# Recognition of the flagellar chaperone FliS by a helical minibinder

The surface that this 78-residue minibinder covers is formed mainly by helices of FliS, a flagellar export chaperone from Gammaproteobacteria. It mixes aliphatic side chains with polar and charged ones. All structures and binding outcomes here are predictions from modeled complexes, not measurements.

Target sequence: MRRAIKMYNHMNAQTQLTDASPHKVIQLLMAGAIDRLIKVSAMMENGSGNYHDTLANAIDIILALNSALDMEKGGEISENLNALYDYMQLQLVQANIEKDHKKVDEVVELIKTIKDGWDQISDQV

Starting binder: DEEEEEFLEFVKEVYDENPYFRKLMKERPRLAVAFFIYEMYDEFSDFYSEVREKYEGDIEGFLRYNRELKERIISLFQ

Co-folded model of the target and the binder:
Amino acid sequence: MRRAIKMYNHMNAQTQLTDASPHKVIQLLMAGAIDRLIKVSAMMENGSGNYHDTLANAIDIILALNSALDMEKGGEISENLNALYDYMQLQLVQANIEKDHKKVDEVVELIKTIKDGWDQISDQV
Amino acid sequence: DEEEEEFLEFVKEVYDENPYFRKLMKERPRLAVAFFIYEMYDEFSDFYSEVREKYEGDIEGFLRYNRELKERIISLFQ
Repeated sequence: MRRAIKMYNHMNAQTQLTDASPHKVIQLLMAGAIDRLIKVSAMMENGSGNYHDTLANAIDIILALNSALDMEKGGEISENLNALYDYMQLQLVQANIEKDHKKVDEVVELIKTIKDGWDQISDQV
Repeated sequence: DEEEEEFLEFVKEVYDENPYFRKLMKERPRLAVAFFIYEMYDEFSDFYSEVREKYEGDIEGFLRYNRELKERIISLFQ
């Protein structure tokens, strides 16, 4: 039983951890955050469902993007993006305290804007 | 913590078995860890649920734990 779970996890790791360039990985992380935050905003607005795990997932993804930017070129550009990701994290914490879905929507639009720019770089390869 | 150590052991096993993950860890360690956590989240949902519960209402502690966990993972392969 424990061996079957371990084998399943290893098979999933081999399937999911493959062939993505660093640029693609960042695209996937941005899309994952957007998807989760859209769901959180809807649940906050409608007063339905428990969105806290989904919000925590989105915060984890934003932390990961912030950490991954330390690997990118150009220290000044990285500092500006780090500050923007820090702002997004603080806004999500505040949105949860206030139950204010509009703050979540703001973060979604920020990530979409960043992702649009990031996707444009991929198209020029 | 037993759940954390099981998670870290799994990361080591994937590193040994997965050439893509090995290469990404060597070239972009912070990105590799982020990608691993994102893709393997469902496989370790019990572990992540325990972490979120421990830090419920303590976002500063949660952020610090996540940063430290990522650094521990990176250090496994230094």

Each trial is compared with the reference, the best design up to that point, which is initially the starting binder. Target residues are marked "FliS" or "target"; all others belong to the binder.

## Trial 1. Positions 20 and 70

Changing Tyr20 to Phe and Lys70 to Ser lowers the binder's predicted affinity for the target. In helix 2, Phe20 still rests against FliS Leu17, Thr18 and Ala20, but lacks the hydroxyl for a hydrogen bond to the target's Ala20 backbone. In helix 5, serine gives up the lysine's faint contacts around FliS Asp60. Removing a positive charge near this acid may contribute, though neither replacement is tested alone.

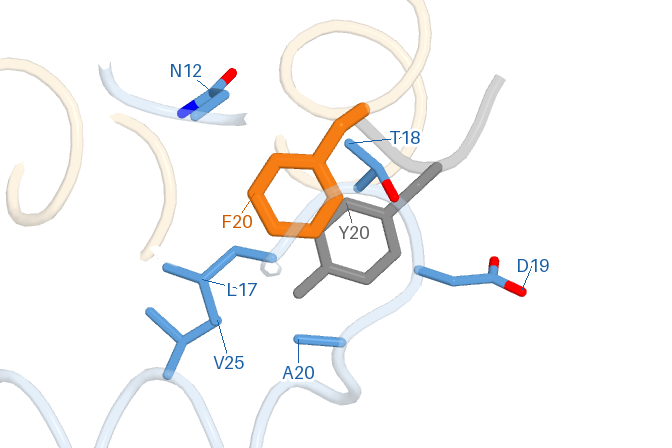
Tyr20 to Phe near FliS Leu17, Thr18 and Ala20, with the old side chain gray, the new one orange and target residues blue. Each close-up shows one of several predicted models, with close polar atoms joined by dashes; some don't hold up in repeat predictions, and the text doesn't count them.

## Trial 2. Positions 20 and 35

One would expect the variant with Tyr20 to Phe and Phe35 to Met to bind far more weakly than the reference. Modeling finds no reliable placement for it. In the reference, Phe35 projects from helix 3 onto FliS Leu17, Ala20 and Val25, a nonpolar patch that may suit a broad, rigid ring better than a flexible methionine.

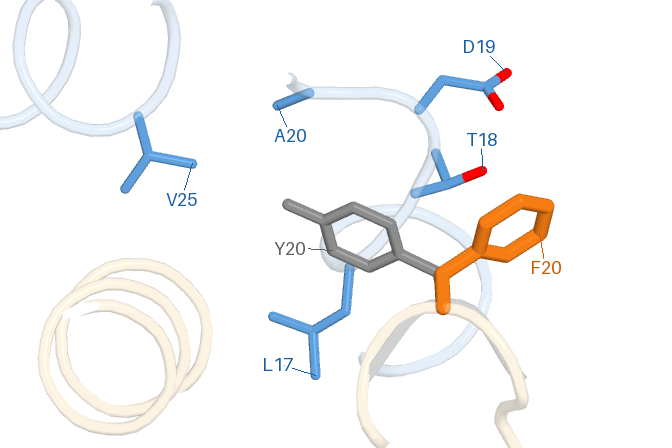
Tyr20 to Phe, overlaid on the reference pose, with FliS Leu17 through Ala20 and Val25.

## Trial 3. Positions 18 and 70

The predicted affinity conferred by Asn18 to Asp with Lys70 to Val trails that of the reference by a wide margin. The bound arrangement becomes uncertain. The original Asn18, in a loop, hydrogen-bonds to FliS Gln14 and the backbone of FliS Leu17. Aspartate cannot donate such bonds, and valine removes a charge while favoring helices less, so either could be responsible.

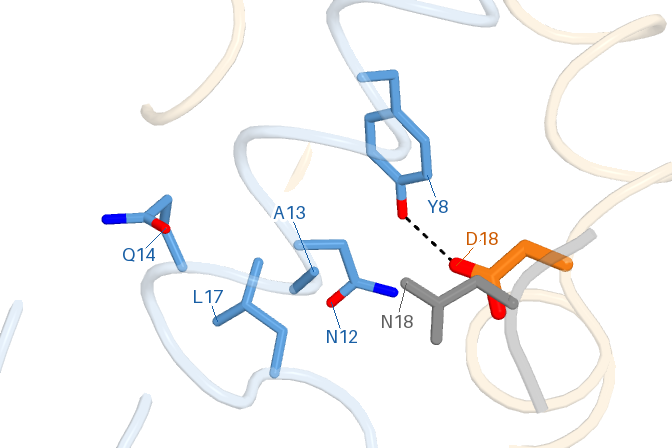
Asn18 to Asp beside FliS Ala13, Gln14 and Leu17.

## Trial 4. Positions 30, 38 and 62

Combining Arg30 to Gly, Tyr38 to Phe and Phe62 to Leu yields a binder predicted to grip much less firmly than the reference. No dependable complex emerges. Beforehand, Arg30 lies against FliS Ser67, Tyr38 covers FliS Leu29, Gly32 and Ile61, and Phe62 only grazes the target. Glycine may destabilize helix 3, but its effect cannot be separated from the other two.

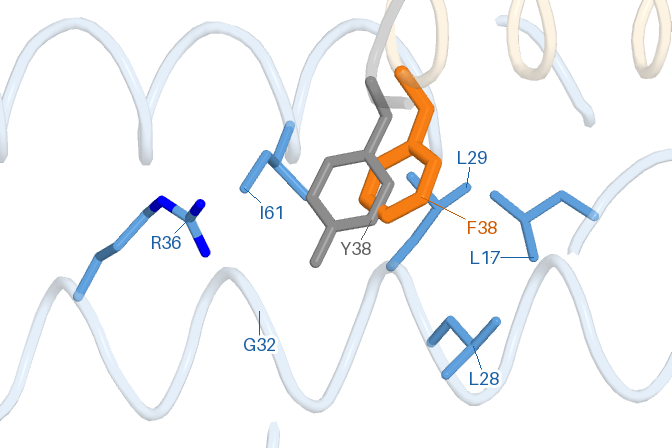
Tyr38 to Phe among FliS Leu29, Gly32, Arg36 and Ile61.

## Trial 5. Positions 18, 35 and 40

Together, Asn18 to Asp, Phe35 to Tyr and Met40 to Lys leave the modeled hold on the target much looser than the reference's. The variant cannot be positioned with confidence. Besides removing the Asn18 amide, it adds a hydroxyl to a ring that faced nonpolar residues and puts a charge where Met40 met FliS Ala13. The cost of burying polar groups is a plausible explanation.

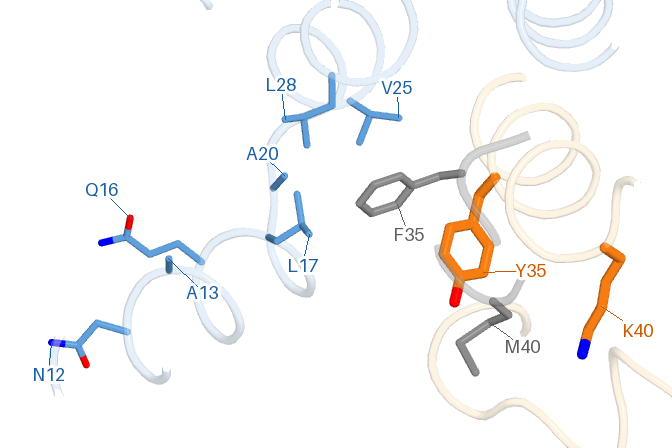
Phe35 to Tyr and Met40 to Lys, with FliS Ala13, Leu17, Ala20 and Val25.

## Trial 6. Positions 10 and 27

For Phe10 to Ala with Glu27 to Trp, the computed outcome against the reference is strongly negative for binding. The model settles on no trustworthy binding mode. Phe10 in helix 1 had leaned on FliS Asn9 and His10, whereas Glu27 had no lasting target contact. Loss of the ring is the simpler explanation, although the new tryptophan may also interfere.

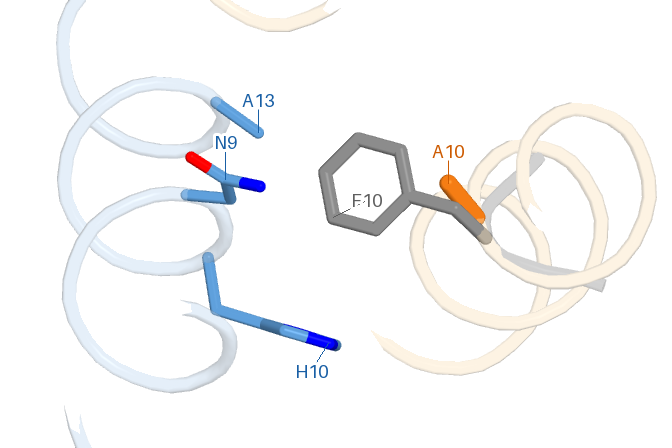
Phe10 to Ala, superimposed on the reference pose, near FliS Asn9, His10 and Ala13.

## Trial 7. Positions 20 and 39

Introducing Tyr20 to Glu and Glu39 to Val raises the binder's predicted affinity. Glu20 only brushes the stretch that tyrosine covered, and the hydrogen bond to FliS Ala20 disappears, so that bond appears dispensable. In helix 3, Val39 keeps contact with FliS Gln16 but not Leu17. Elsewhere, Phe10, Leu24 and Tyr38 gain packing against FliS Ala13, Pro22 and Arg36, respectively. Removing the position 39 carboxylate from a largely nonpolar neighborhood may outweigh the lost contacts. Both replacements are carried into the new reference.

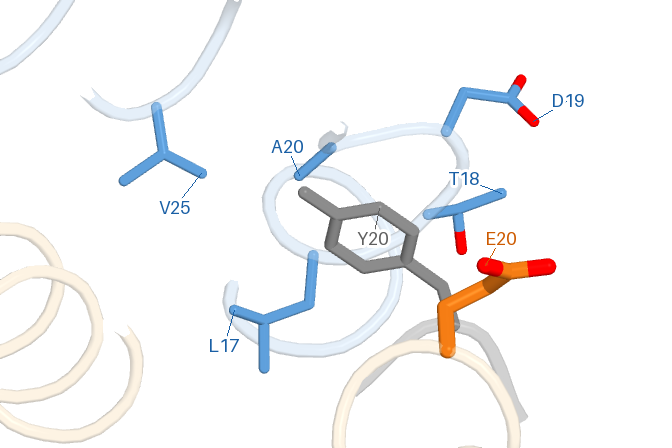
Tyr20 to Glu alongside FliS Leu17, Thr18, Asp19 and Ala20.

## Trial 8. Positions 17 and 41

With Glu17 to Lys and Tyr41 to Glu, one would expect much weaker binding than with the reference. Lys17 forfeits a hydrogen bond to FliS His10, and the loop residue Glu41 loses the tyrosine's contact with FliS Asn57. Tyr38 also trades FliS Leu29 and Gly32 for polar partners. The new carboxylate may be unwelcome near the target's acidic Asp53 and Asp60, but the contacts do not single out a cause.

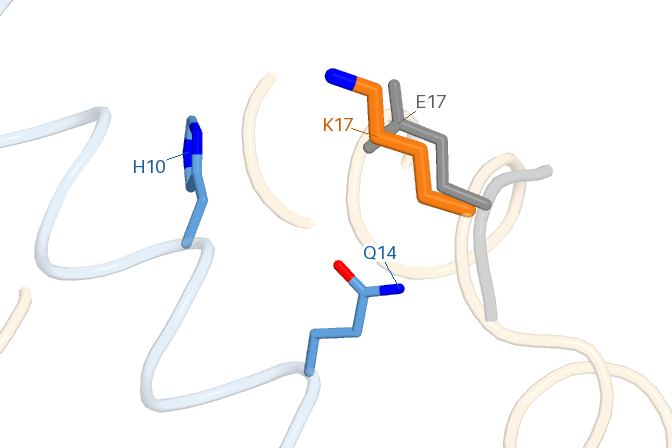
Glu17 to Lys near FliS His10 and Gln14.

## Trial 9. Positions 62 and 70

The computed affinity conferred by Phe62 to Gln and Lys70 to Ala falls short of the reference's. Gln62 touches FliS Ala56 as phenylalanine does. In the current reference, however, Lys70 forms a salt bridge with FliS Asp60, and alanine makes no persistent contact. Losing that ion pair probably contributes, as may the more polar side chain at position 62.

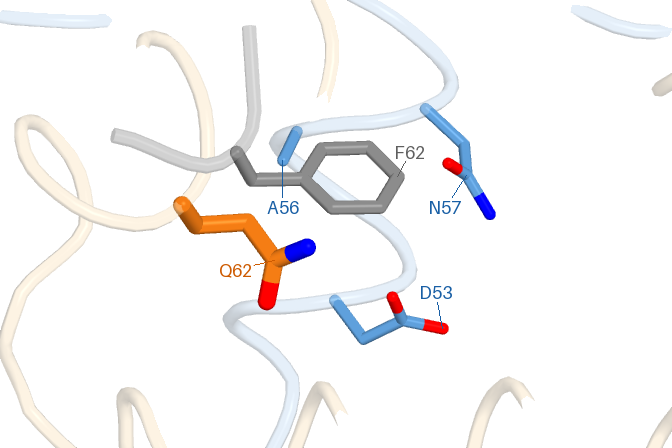
Phe62 to Gln facing FliS Asp53, Ala56 and Asn57.

## Trial 10. Positions 11, 34 and 59

Changing Val11 to Leu, Ala34 to Met and Ile59 to Leu yields a binder expected to grip far less firmly than the reference. Position 11 stays off the interface, and Leu59 keeps FliS Ala56 but loses Leu55. Where Ala34 scarcely reached the target, methionine presses against FliS Leu29, Asp60, Ile61 and Ala64. Its neighbors Leu31 and Tyr38 lose FliS Ala68 and Leu29, respectively, suggesting that the extra bulk disturbs the seating of helix 3.

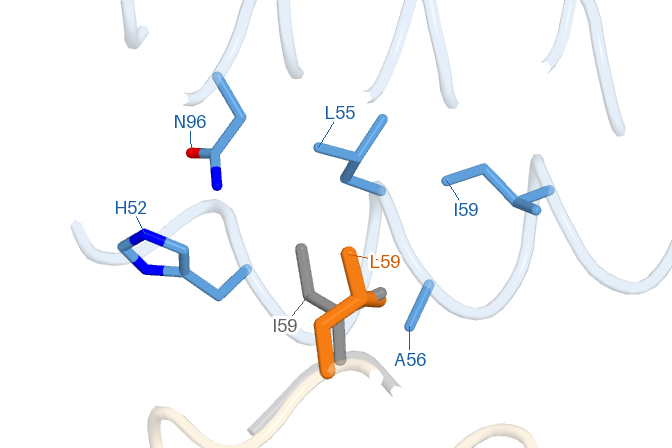
Binder Ile59 to Leu near FliS His52, Leu55 and Ala56.

## Trial 11. Positions 17, 28 and 43

The replacements Glu17 to Lys, Arg28 to Lys and Glu43 to Pro leave the predicted hold tighter than the reference's. Neither Lys17 nor Pro43 engages the target steadily, whereas Glu17 bonded to FliS His10 and Glu43 skimmed the surface. In its loop, Lys28 preserves the hydrogen bond to the FliS Ala68 backbone and adds packing there.

The binder shifts, releasing FliS Pro22 and bringing Leu31 onto FliS Leu29, while Tyr38 gains a backbone hydrogen bond to FliS Arg36. No single replacement can be credited, but tolerance of Lys17 here points toward Glu41 as the liability in trial 8. All three enter the reference.

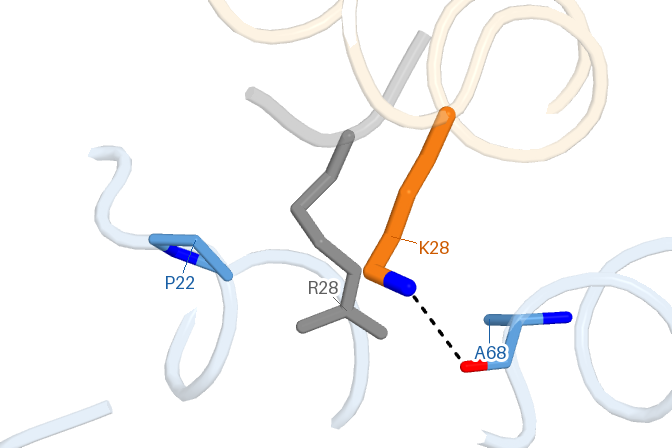
Arg28 to Lys with FliS Pro22 and Ala68.

## Trial 12. Positions 31 and 38

Computed against the reference, Leu31 to Gly with Tyr38 to Asn is sharply negative for binding. The variant has no well-defined position on the target. Leu31 had nestled among FliS Val25, Ile26, Leu29 and Ala68, while Tyr38 had spanned FliS Arg36, Asn57 and Ile61 and hydrogen-bonded to FliS Asp60. Shrinking both probably strips helix 3 of major anchors.

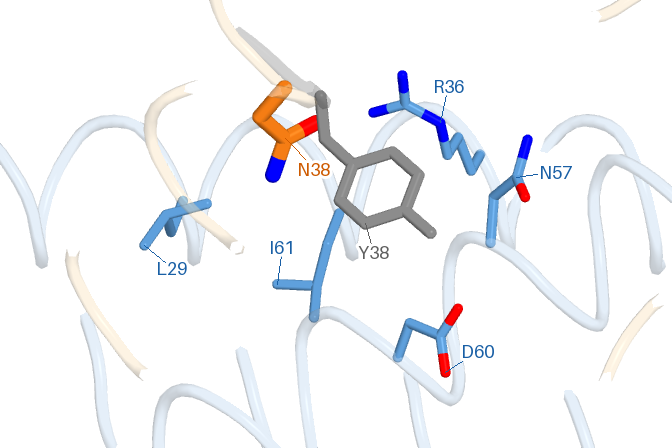
Tyr38 to Asn, placed on the reference pose, among FliS Arg36, Asn57, Asp60 and Ile61.

## Trial 13. Positions 18 and 66

Introducing Asn18 to Val and Asn66 to Thr greatly lowers predicted affinity. Val18 retains only a glancing contact with FliS Leu17, against which asparagine sat. In helix 5, Thr66 loses the hydrogen bonds that Asn66 made to FliS Asn57 and Asp60, perhaps because its hydroxyl cannot reach as far as the amide.

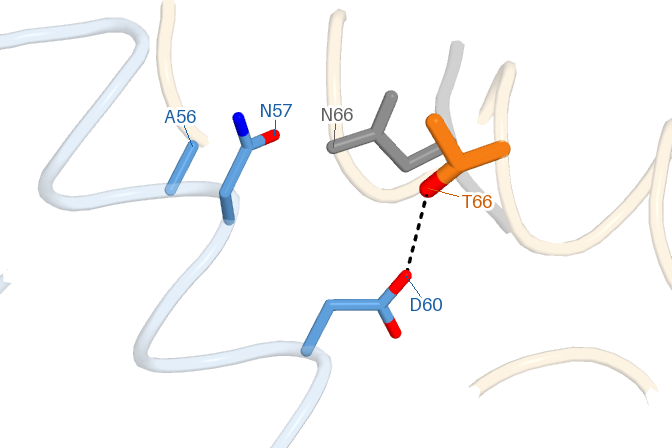
Asn66 to Thr opposite FliS Ala56, Asn57 and Asp60.

## Trial 14. Positions 18 and 59

One would expect the variant carrying Asn18 to Leu and Ile59 to Tyr to bind much more weakly than the reference. Leu18, like valine, touches FliS Leu17 only lightly. Tyr59 keeps FliS Leu55 but exchanges the target's Ala56 for its Ile59. These modest changes do not explain so large a loss; asparagine may help shape the binder's loop, or the ring may fit poorly.

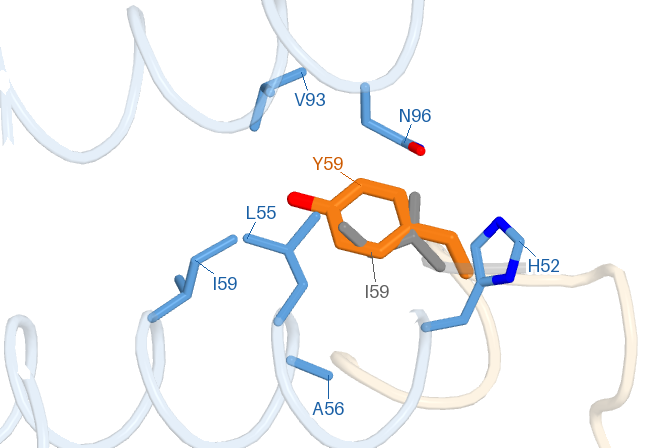
Binder Ile59 to Tyr beside FliS Leu55, Ala56 and Ile59.

## Trial 15. Positions 59 and 70

The predicted affinity conferred by Ile59 to Leu and Lys70 to Arg exceeds that of the reference. Leu59 retains FliS Leu55 and Ala56 and also reaches the target's Ile59 and Asn96, while Arg70 maintains the salt bridge to FliS Asp60. Leucine's branching may fit this pose better, and guanidinium may pair more favorably with the carboxylate. Since Leu59 also appeared in trial 10, that loss more likely reflects its companions or the earlier pose. Both replacements are kept.

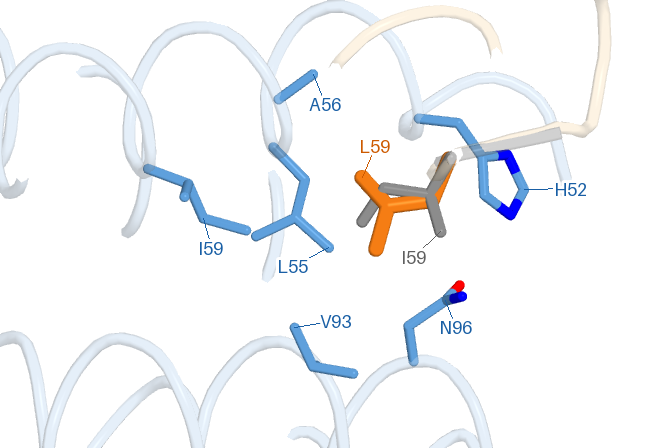
Binder Ile59 to Leu among FliS Leu55, Ala56, Ile59 and Asn96.

## Trial 16. Positions 35, 44 and 58

Combining Phe35 to Pro, Phe44 to Asn and Asp58 to Ser yields a binder modeled to grip far less firmly than the reference. Pro35 touches FliS Leu17 and Val25 but abandons the target's Ala20 and Leu28, and the two loop positions lose their marginal contacts. The binder moves, separating Asn18 and Phe21 from FliS Leu17. Proline removes a large ring and lacks a backbone hydrogen-bond donor, so it plausibly harms both the packing and helix 3.

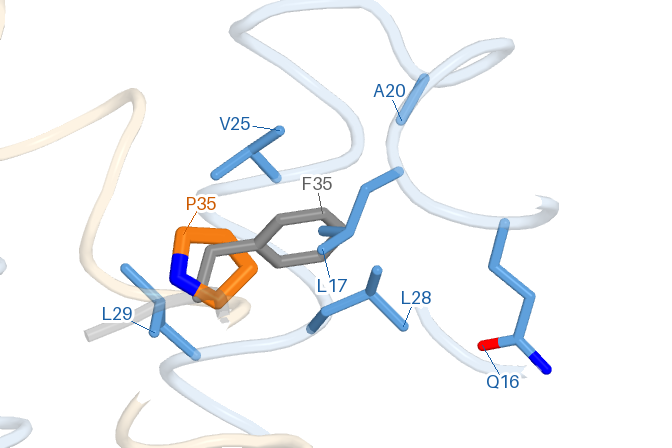
Phe35 to Pro with FliS Leu17, Ala20, Val25 and Leu28.

## The resulting design

The best design overall is that of trial 15, predicted to bind far better than the starting binder. It carries Glu20 and Val39 from trial 7, Lys17, Lys28 and Pro43 from trial 11, and Leu59 and Arg70 from trial 15.

Final binder: DEEEEEFLEFVKEVYDKNPEFRKLMKEKPRLAVAFFIYVMYDPFSDFYSEVREKYEGDLEGFLRYNRELRERIISLFQ

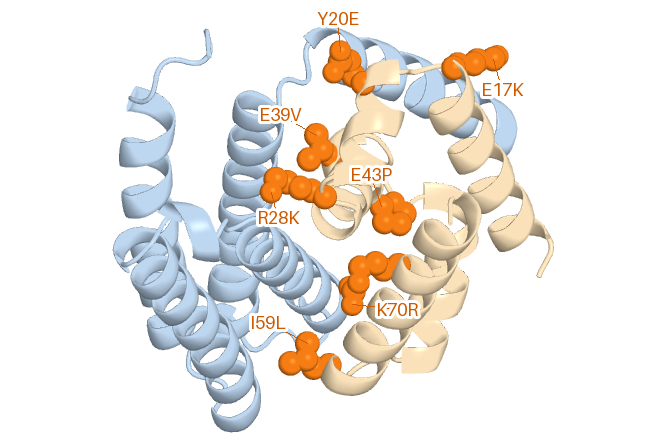
The final complex, with FliS pale blue, the binder pale orange and side chains that differ from the start as orange spheres.

## What FliS asks of a binder

Because the replacements came in groups, preferences at single positions are inferences. The predictions favor a nonpolar face on helix 3, with Leu31, Phe35 and Val39 covering the patch around FliS Val25, Leu28 and Leu29. Position 34 is best kept small, and Tyr38 supplies both a ring and a hydrogen bond to FliS Asp60. Along the target's first helix, the models favor an aromatic Phe10, a nonpolar Met40 and asparagine at position 18.

On helix 5, they favor an aliphatic residue at position 59 and Phe62 against FliS Ala56, an amide at position 66 for FliS Asn57, and a positive charge at position 70 for FliS Asp60. They disfavor glycine or proline in helix 3, smaller or more polar substitutes for the hydrophobic anchors, added bulk at positions 34 and 59, and an acid at position 41.